Antibody design against a Lentzea DUF4937 domain-containing protein

Target sequence: MLIKWVRCEVTDPAAFDRGQRGWGALAGLPGFLGQRGGWGEQGIAHVVAFWRSADDHAAFLAGPHDALAAAQRGTYGEIEVRLFEGDPALVASDLRCVTGEVVALEPSWTVPPAV

Starting heavy (HC) and light (LC) chains, each numbered sequentially: VH: EVQLQQSGPELEKPGASVKISCMASGYSFEFFRINWVKQSNGKSLEWIGNIGPLVVSTRYNQKFKDKATLTVDKSSSTAYMQLKSLTSEDSAVYYCARDSYGDDPFSPFYYWGQGTSVTVSS VL: DIVMTQSPATLSVTPGDRVSLSCRASQSIGKYVHWYQQKSHESPRLLIKYGKPVGIPSRFSGSGSGSDFTLSINSVEPEDVGVYYCQNGYSDPVTFGSGTKLEIK

Computed backbone of the complex, before any changes:
């Protein structure tokens, strides 16, 4: 299973938050297993997404991704993305093992998988 | 309508420096990264690095970290690459290219400049 | 660094032929691969991202996953002459294949 970690150095927190609330269309995509995120220290935002496979994630990037991502353009100065193989259940309750810091979870950034 | 217009050809001597410009139009310059790519012998492509204009963040291919310096001028929507201590191995065509700049890991380059030829004479 | 190995280096074909261009990654990269076409005296043009066409003629398609990838052209046209590059879309640094030159005979 694929874990995607996105780390942003946010320059406009209100606009970032508004854009991050718009990722609900991830629910129901093939292989999407959930997404959560929140604030770290000093204006850092973390988003961690879980995918059944790298191929399912690549299909998302080739298809609907660009329309969903457009709303957050310009809200951060730096962005880092890392991909891991792993078991989402091991990180589901505490993102610190992925992010390296405590994350103050934002419930409105959470996107559950479809049933 | 997205355009990346690069500066003209350069002919330089060994040991000199050159600064190539890439003027962007048709989009909000500060929201997308500019990547630089070297093409040697009309075929071999190598990524040099990129620069994000909003907070002026740079990333370099380790191979080029001591050769190239990437900068931007936000007011003119222009990215620059300076190559220092030129040798004949630096003779190539250099492209600027825009990626998506987001959570798309290792985004492809959607828009390319026309290229700038650099020739270093012996 | 992920090495992208392309074969053949040159491919000479007749208009109407079906062709396949190979790209192999030095490690598994899933479907995180992009393809570019570069015509003589032009800059590269993105054809395929993450294995899927980007608004290009339907005769072009991408296939493969893991470490072996193929760009296919169902019926080559004279305008398809150029060099084709694959790109690692999985990790830093960005790396390109050495290119496959497509020629018409």
């Amino acid at each position: 299973m694929l874990i995607k970690w996105v780390r942003c150095e946010v320059t406009d927190p209100a606009a970032f938050d508004r854009g991050q609330r718009g990722w609900g269309a991830l629910a129901g995509l093939p292989g999407f297993l959930g997404q959560r995120g929140g604030w770290g220290e000093q204006g850092i935002a973390h988003v961690v997404a879980f995918w059944r496979s790298a191929d399912d994630h690549a299909a998302f990037l080739a298809g609907p991704h660009d329309a969903l991502a457009a709303a957050q353009r310009g809200t951060y100065g730096e962005i880092e993305v890392r991909l891991f193989e792993g078991d989402p259940a091991l990180v589901a309750s505490d993102l610190r093992c992925v992010t390296g810091e405590v994350v103050a979870l934002e419930p409105s950034w959470t996107v559950p998988p479809a049933v | 309508e997205v355009q990346l217009q690069q500066s003209g050809p350069e002919l330089e001597k060994p040991g000199a420096s050159v600064k190539i410009s890439c003027m962007a139009s048709g989009y909000s310059f500060e929201f997308f990264r500019i990547n630089w790519v070297k093409q040697s012998n009309g075929k071999s492509l190598e990524w040099i690095g990129n620069i994000g204009p909003l907070v002026v963040s740079t990333r370099y291919n380790q191979k080029f970290k001591d050769k190239a310096t990437l900068t931007v001028d936000k007011s003119s929507s222009t990215a620059y690459m300076q190559l220092k201590s030129l040798t004949s191995e630096d003779s190539a065509v250099y492209y600027c290219a825009r990626d998506s700049y987001g959570d798309d890991p290792f985004s492809p380059f959607y828009y390319w400049g026309q290229g700038t030829s650099v020739t270093v004479s012996s | 660094d992920i090495v992208m190995t392309q074969s053949p280096a040159t491919l000479s074909v007749t208009p109407g032929d079906r062709v396949s261009l190979s790209c192999r990654a030095s490690q598994s990269i899933g479907k995180y691969v992009h393809w570019y076409q570069q015509k003589s005296h032009e800059s590269p043009r993105l054809l395929i991202k993450y294995g899927k066409p980007v608004g290009i003629p339907s005769r072009f398609s991408g296939s493969g996953s893991g470490s072996d990838f193929t760009l296919s052209i169902n019926s080559v046209e004279p305008e398809d002459v150029g060099v084709y590059y694959c790109q690692n879309g999985y990790s830093d640094p960005v790396t390109f294949g050495s290119g496959t030159k497509l020629e018409i005979k």

All structures and binding changes here are computed predictions rather than measurements.

Mutant 1 combined HC F32->I + LC Y50->A. HC F32 rested against the target's R73, while LC Y50 covered its helical residues A58, L61 and A62. Predicted affinity decreased sharply, and no reliable binding position emerged. Alanine probably left that hydrophobic patch uncovered, though either replacement could have been responsible.

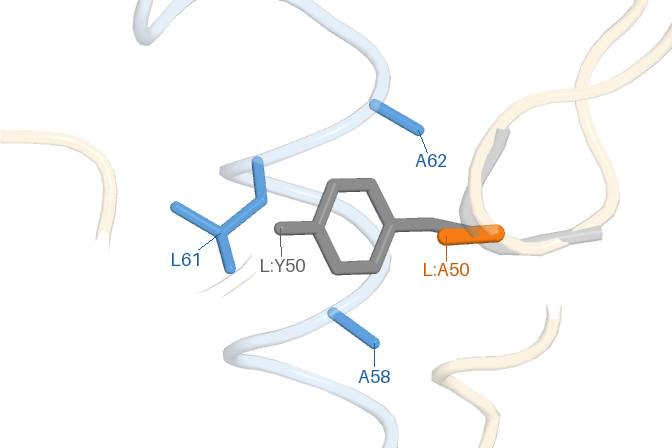
LC Y50->A on the earlier pose near target A58, L61 and A62, with the old side chain gray, the new one orange and the target blue. These views use one predicted model apiece and draw its polar contacts as dashes; the text goes by what most predictions agree on, which may be fewer bonds.

Mutant 2 tried HC D104->R + LC Y50->W. HC D104, in CDR-H3, touched the target's L61 and H65, near the like-charged D66; LC Y50 lay on the same helix. This was a far poorer predicted binder, with no convincing placement. The larger side chains may have crowded the helix, outweighing any relief from charge repulsion.

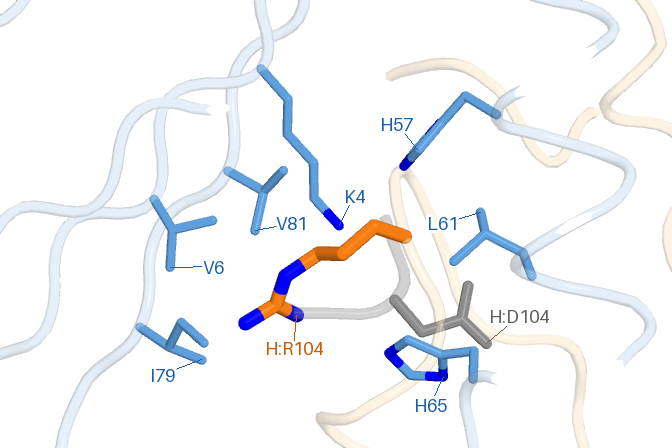
HC D104->R on the earlier pose, near target L61 and H65.

Mutant 3 carried HC D103->T + LC Y32->Q. HC D103 formed a salt bridge with the target's K4 and a hydrogen bond with H65. LC Y32 hydrogen-bonded to target H57 and touched A54, A58, L61 and L83. The pair was expected to reduce affinity greatly, leaving the complex uncertain. Losing both a charge pair and a well-packed ring was a plausible cause.

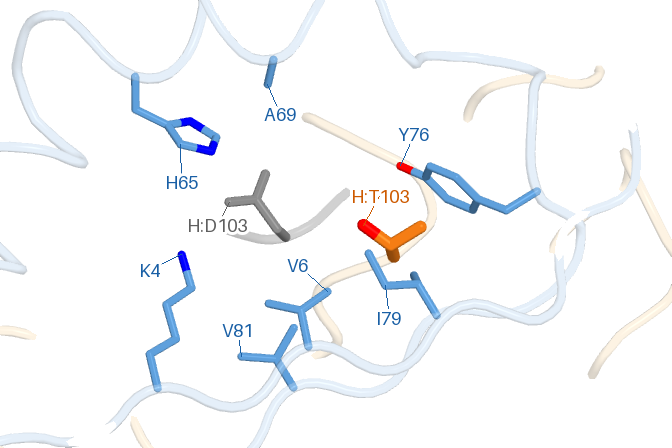
HC D103->T on the earlier pose, near target K4, V6 and H65.

Mutant 4 replaced two glycines, HC G102->Y + LC G30->D. The first grazed the target's Y76, I79 and V81, the second its D55. Predicted affinity fell steeply, and the antibody could not be placed reliably. Tyrosine may have been too bulky, or the aspartate repelled by target D55.

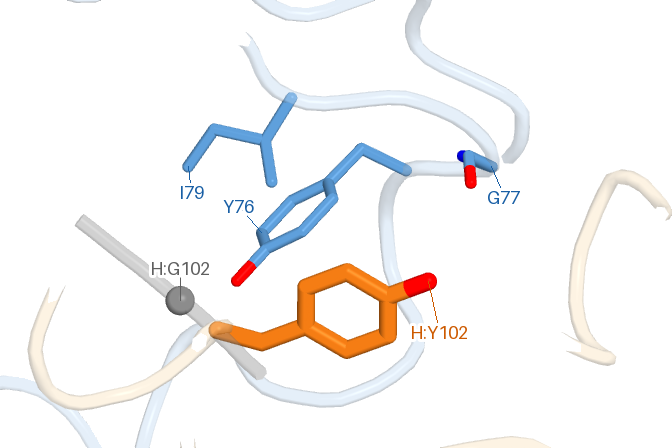
HC G102->Y on the earlier pose, near target Y76, G77 and I79.

Mutant 5 paired HC G102->R + HC D104->E, changing the glycine near target Y76 and the aspartate against L61 and H65. It was a much poorer predicted binder, without a dependable structure. Arginine may have been unwelcome near the target's R73, while glutamate retained a charge that could repel D66.

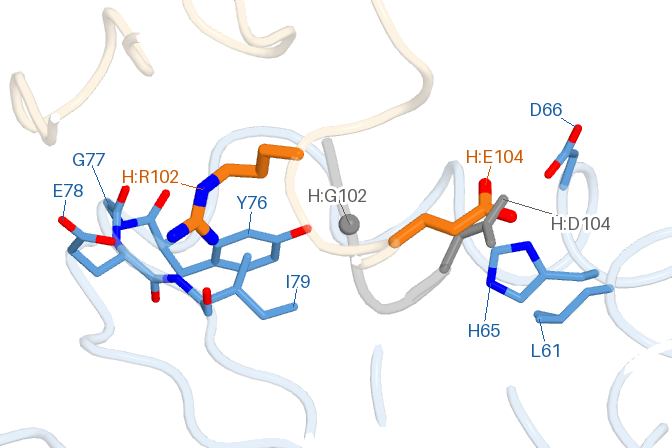
HC G102->R + HC D104->E on the earlier pose, near target L61, H65, D66 and Y76.

Mutant 6, HC S57->M + LC Y32->F, removed the hydroxyls that bonded to the target's E78 and H57, respectively. Predicted affinity dropped substantially, and the binding position was unresolved. Phenylalanine preserved the ring, so the lost hydrogen bonds or methionine's bulk were likelier explanations.

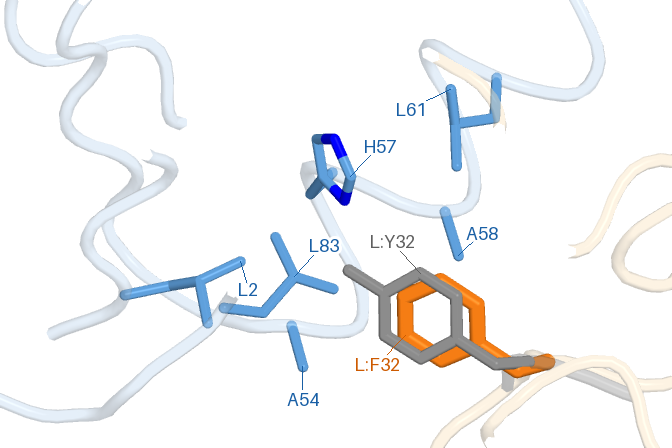
LC Y32->F near target A54, H57, A58 and L61.

Mutant 7 introduced HC L54->S + HC Y101->G. HC L54 skimmed the target around G74 and G77; HC Y101 lay against target Y76 and I79 and hydrogen-bonded to Y76 and G77. Predicted affinity was about unchanged, so the starting antibody remained the working design. Both new residues made only glancing contact, and some packing elsewhere vanished. The contacts did not explain this tolerance.

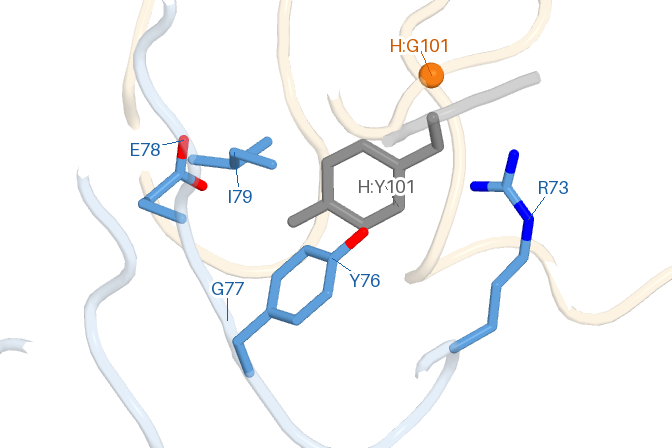
HC Y101->G near target R73, Y76, G77 and I79.

Mutant 8 was HC G52->N + LC K31->S. HC G52 had no lasting target contact, while LC K31 touched target D55 and bonded to it through its own backbone. Predicted affinity increased, making this the working design. HC N52 hydrogen-bonded to the target's G77 backbone and E78, and LC S31 offered D55 a side-chain hydrogen bond. Either short polar residue could have supplied the gain.

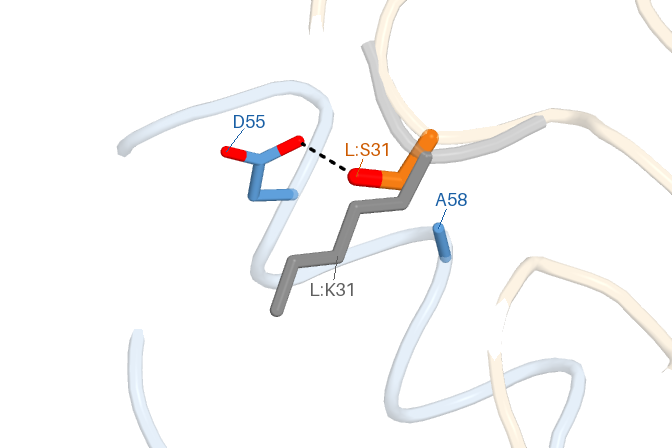
LC K31->S near target D55 and A58.

Mutant 9 tested HC R33->N + HC Y101->D. HC R33 made no consistent contact, and the backbone of HC Y101 now bonded to target R73 and Y76. The result was a poorer predicted binder. HC N33 stayed uninvolved, while HC D101 kept the R73 bond but pressed against target D66. HC D103 also lost its salt bridge to K4, suggesting that the loop had shifted unfavorably.

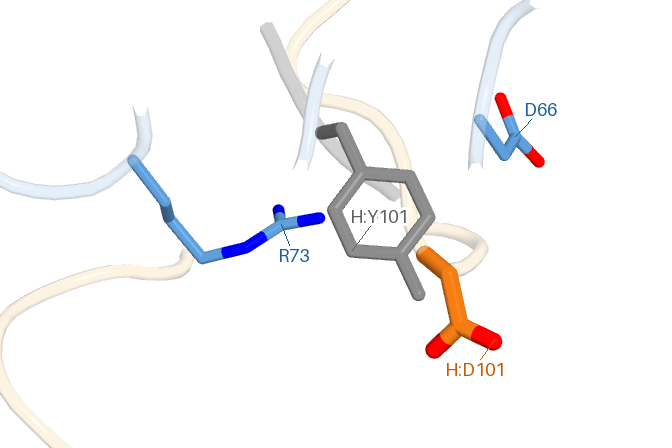
HC Y101->D near target D66 and R73, with the old binder overlaid on the new pose.

Mutant 10 made the replacements HC F31->D + HC F32->Y. Both rings touched the target's R73, and HC F31 also reached G74. Predicted affinity held roughly steady, and the working design stood. HC D31 kept only the R73 contact, while HC Y32 added a hydrogen bond to that arginine, perhaps offsetting the lost packing.

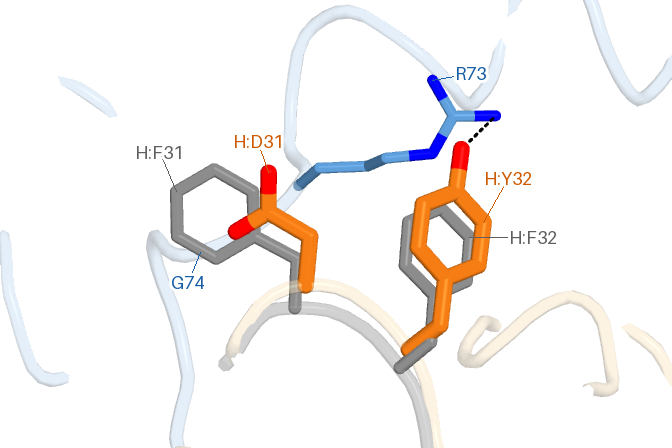
HC F31->D + HC F32->Y near target R73 and G74.

Mutant 11 joined HC F31->D + HC G102->D, at the ring against target R73 and G74 and the glycine brushing Y76, I79 and V81. This was a better predicted binder and became the working design. HC D31 touched R73, while HC D102 formed a salt bridge with it and contacted A69. HC Y101 gained a hydrogen bond to target E78. The bridge plausibly outweighed repulsion between HC D102 and target D66, although neither replacement was tested alone.

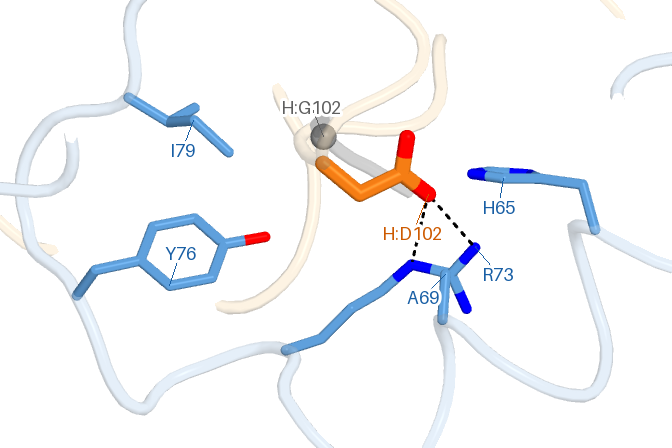
HC G102->D near target A69, R73 and Y76.

Mutant 12 applied LC Y32->E + LC Y50->A to the two tyrosines lining the target's helix from A54 to A62. A large decrease in affinity was predicted, with no trustworthy complex. A charged residue and a tiny one probably could not replace two rings on this largely nonpolar surface.

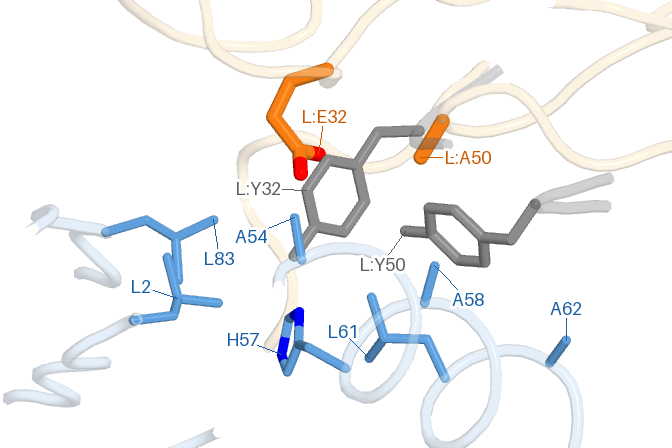
LC Y32->E + LC Y50->A near target A54, H57, A58, L61 and A62.

Mutant 13 contained HC Y101->K + HC D103->S. HC Y101 bonded to target Y76, E78 and I79; HC D103 bonded to K4 and H65 and touched V6 and W23. These replacements were expected to reduce affinity. HC K101 found hydrogen bonds to the target's R73 and Y76 backbones, but HC S103 made no stable contact. Losing the aspartate's network likely contributed.

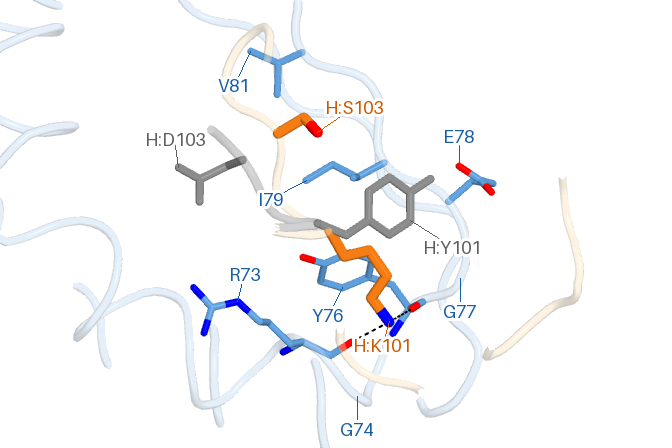
HC Y101->K + HC D103->S near target R73, Y76, E78 and I79.

Mutant 14 brought together HC L54->E + LC G30->S. The leucine rested on target G74, and the glycine just reached D55. Predicted affinity rose, and both replacements entered the working design. HC E54 only brushed the target's Y76 and G77, and LC S30 its A54 and D55, so the contacts offered no clear explanation.

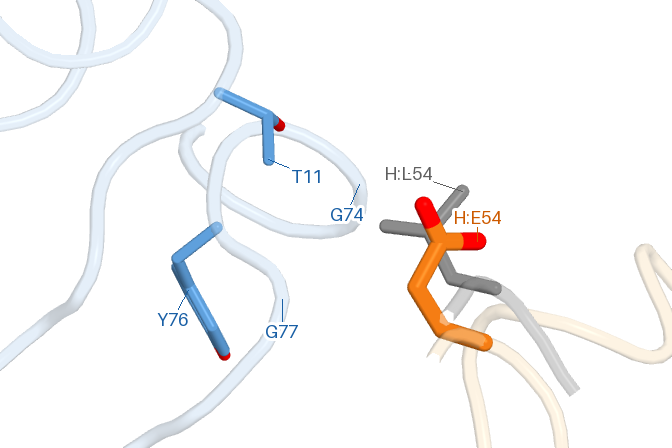
HC L54->E near target G74, Y76 and G77.

Mutant 15 used HC Y101->L + HC D104->T, replacing the tyrosine bonded to target Y76, E78 and I79 and the aspartate against L61. It was a poorer predicted binder. HC L101 touched Y76 and I79 without hydrogen bonds, HC T104 merely grazed V81, and HC P105 lost contact with V81. These losses apparently outweighed a few gains elsewhere and the removal of a charge near target D66.

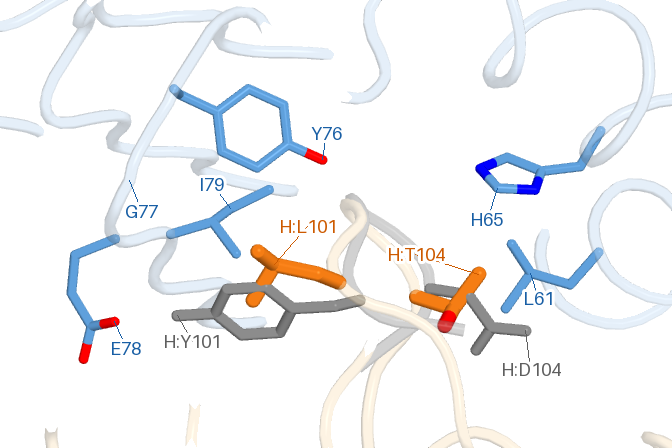
HC Y101->L + HC D104->T near target L61, Y76, E78 and I79.

Mutant 16 combined HC D104->E + LC S30->Y. The aspartate lay against target L61, and the serine lightly touched A54 and D55. Predicted affinity decreased. HC E104 contacted target H65 and remained near D66, while LC Y30 touched A54 and hydrogen-bonded to E85. However, HC Y101 lost its bonds to E78 and I79, hinting that the larger residues had disturbed the fit.

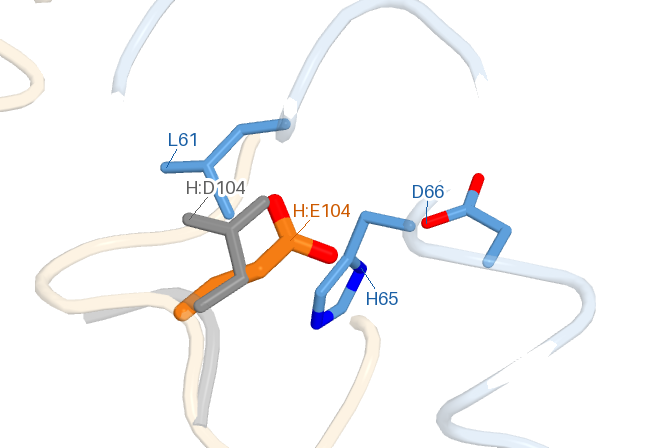
HC D104->E near target L61, H65 and D66.

Mutant 14 was the best design overall, a far better predicted binder than the start, with a confidently modelled interface. It carried HC F31->D + HC G52->N + HC L54->E + HC G102->D + LC G30->S + LC K31->S.

Final sequence: VH: EVQLQQSGPELEKPGASVKISCMASGYSFEDFRINWVKQSNGKSLEWIGNINPEVVSTRYNQKFKDKATLTVDKSSSTAYMQLKSLTSEDSAVYYCARDSYDDDPFSPFYYWGQGTSVTVSS VL: DIVMTQSPATLSVTPGDRVSLSCRASQSISSYVHWYQQKSHESPRLLIKYGKPVGIPSRFSGSGSGSDFTLSINSVEPEDVGVYYCQNGYSDPVTFGSGTKLEIK

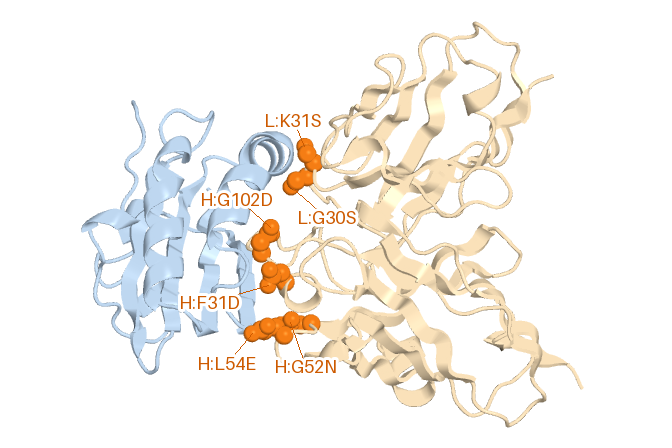
The final complex, with the target pale blue, the binder pale orange and the replaced side chains as orange spheres.

The predictions favored tyrosines at LC 32 and LC 50 to cover the target's A54 to A62 helix, with the LC Y32 hydroxyl reaching H57. In CDR-H3, they favored aspartates at HC 102 and HC 103, paired with target R73 and K4. Short polar residues suited the periphery: HC N52 at the target's G77 backbone, HC S57 at E78 and LC S31 at D55. HC Y101 bonded along target Y76 to I79, though an early mutant tolerated glycine there.

Because replacements always came in pairs, the warnings are provisional. The predictions argued against replacing either LC tyrosine, removing the charge of HC D103, or putting a large residue at HC 102. They also favored keeping HC D104 against target L61 despite nearby D66, since every mutant that changed it had lower predicted affinity.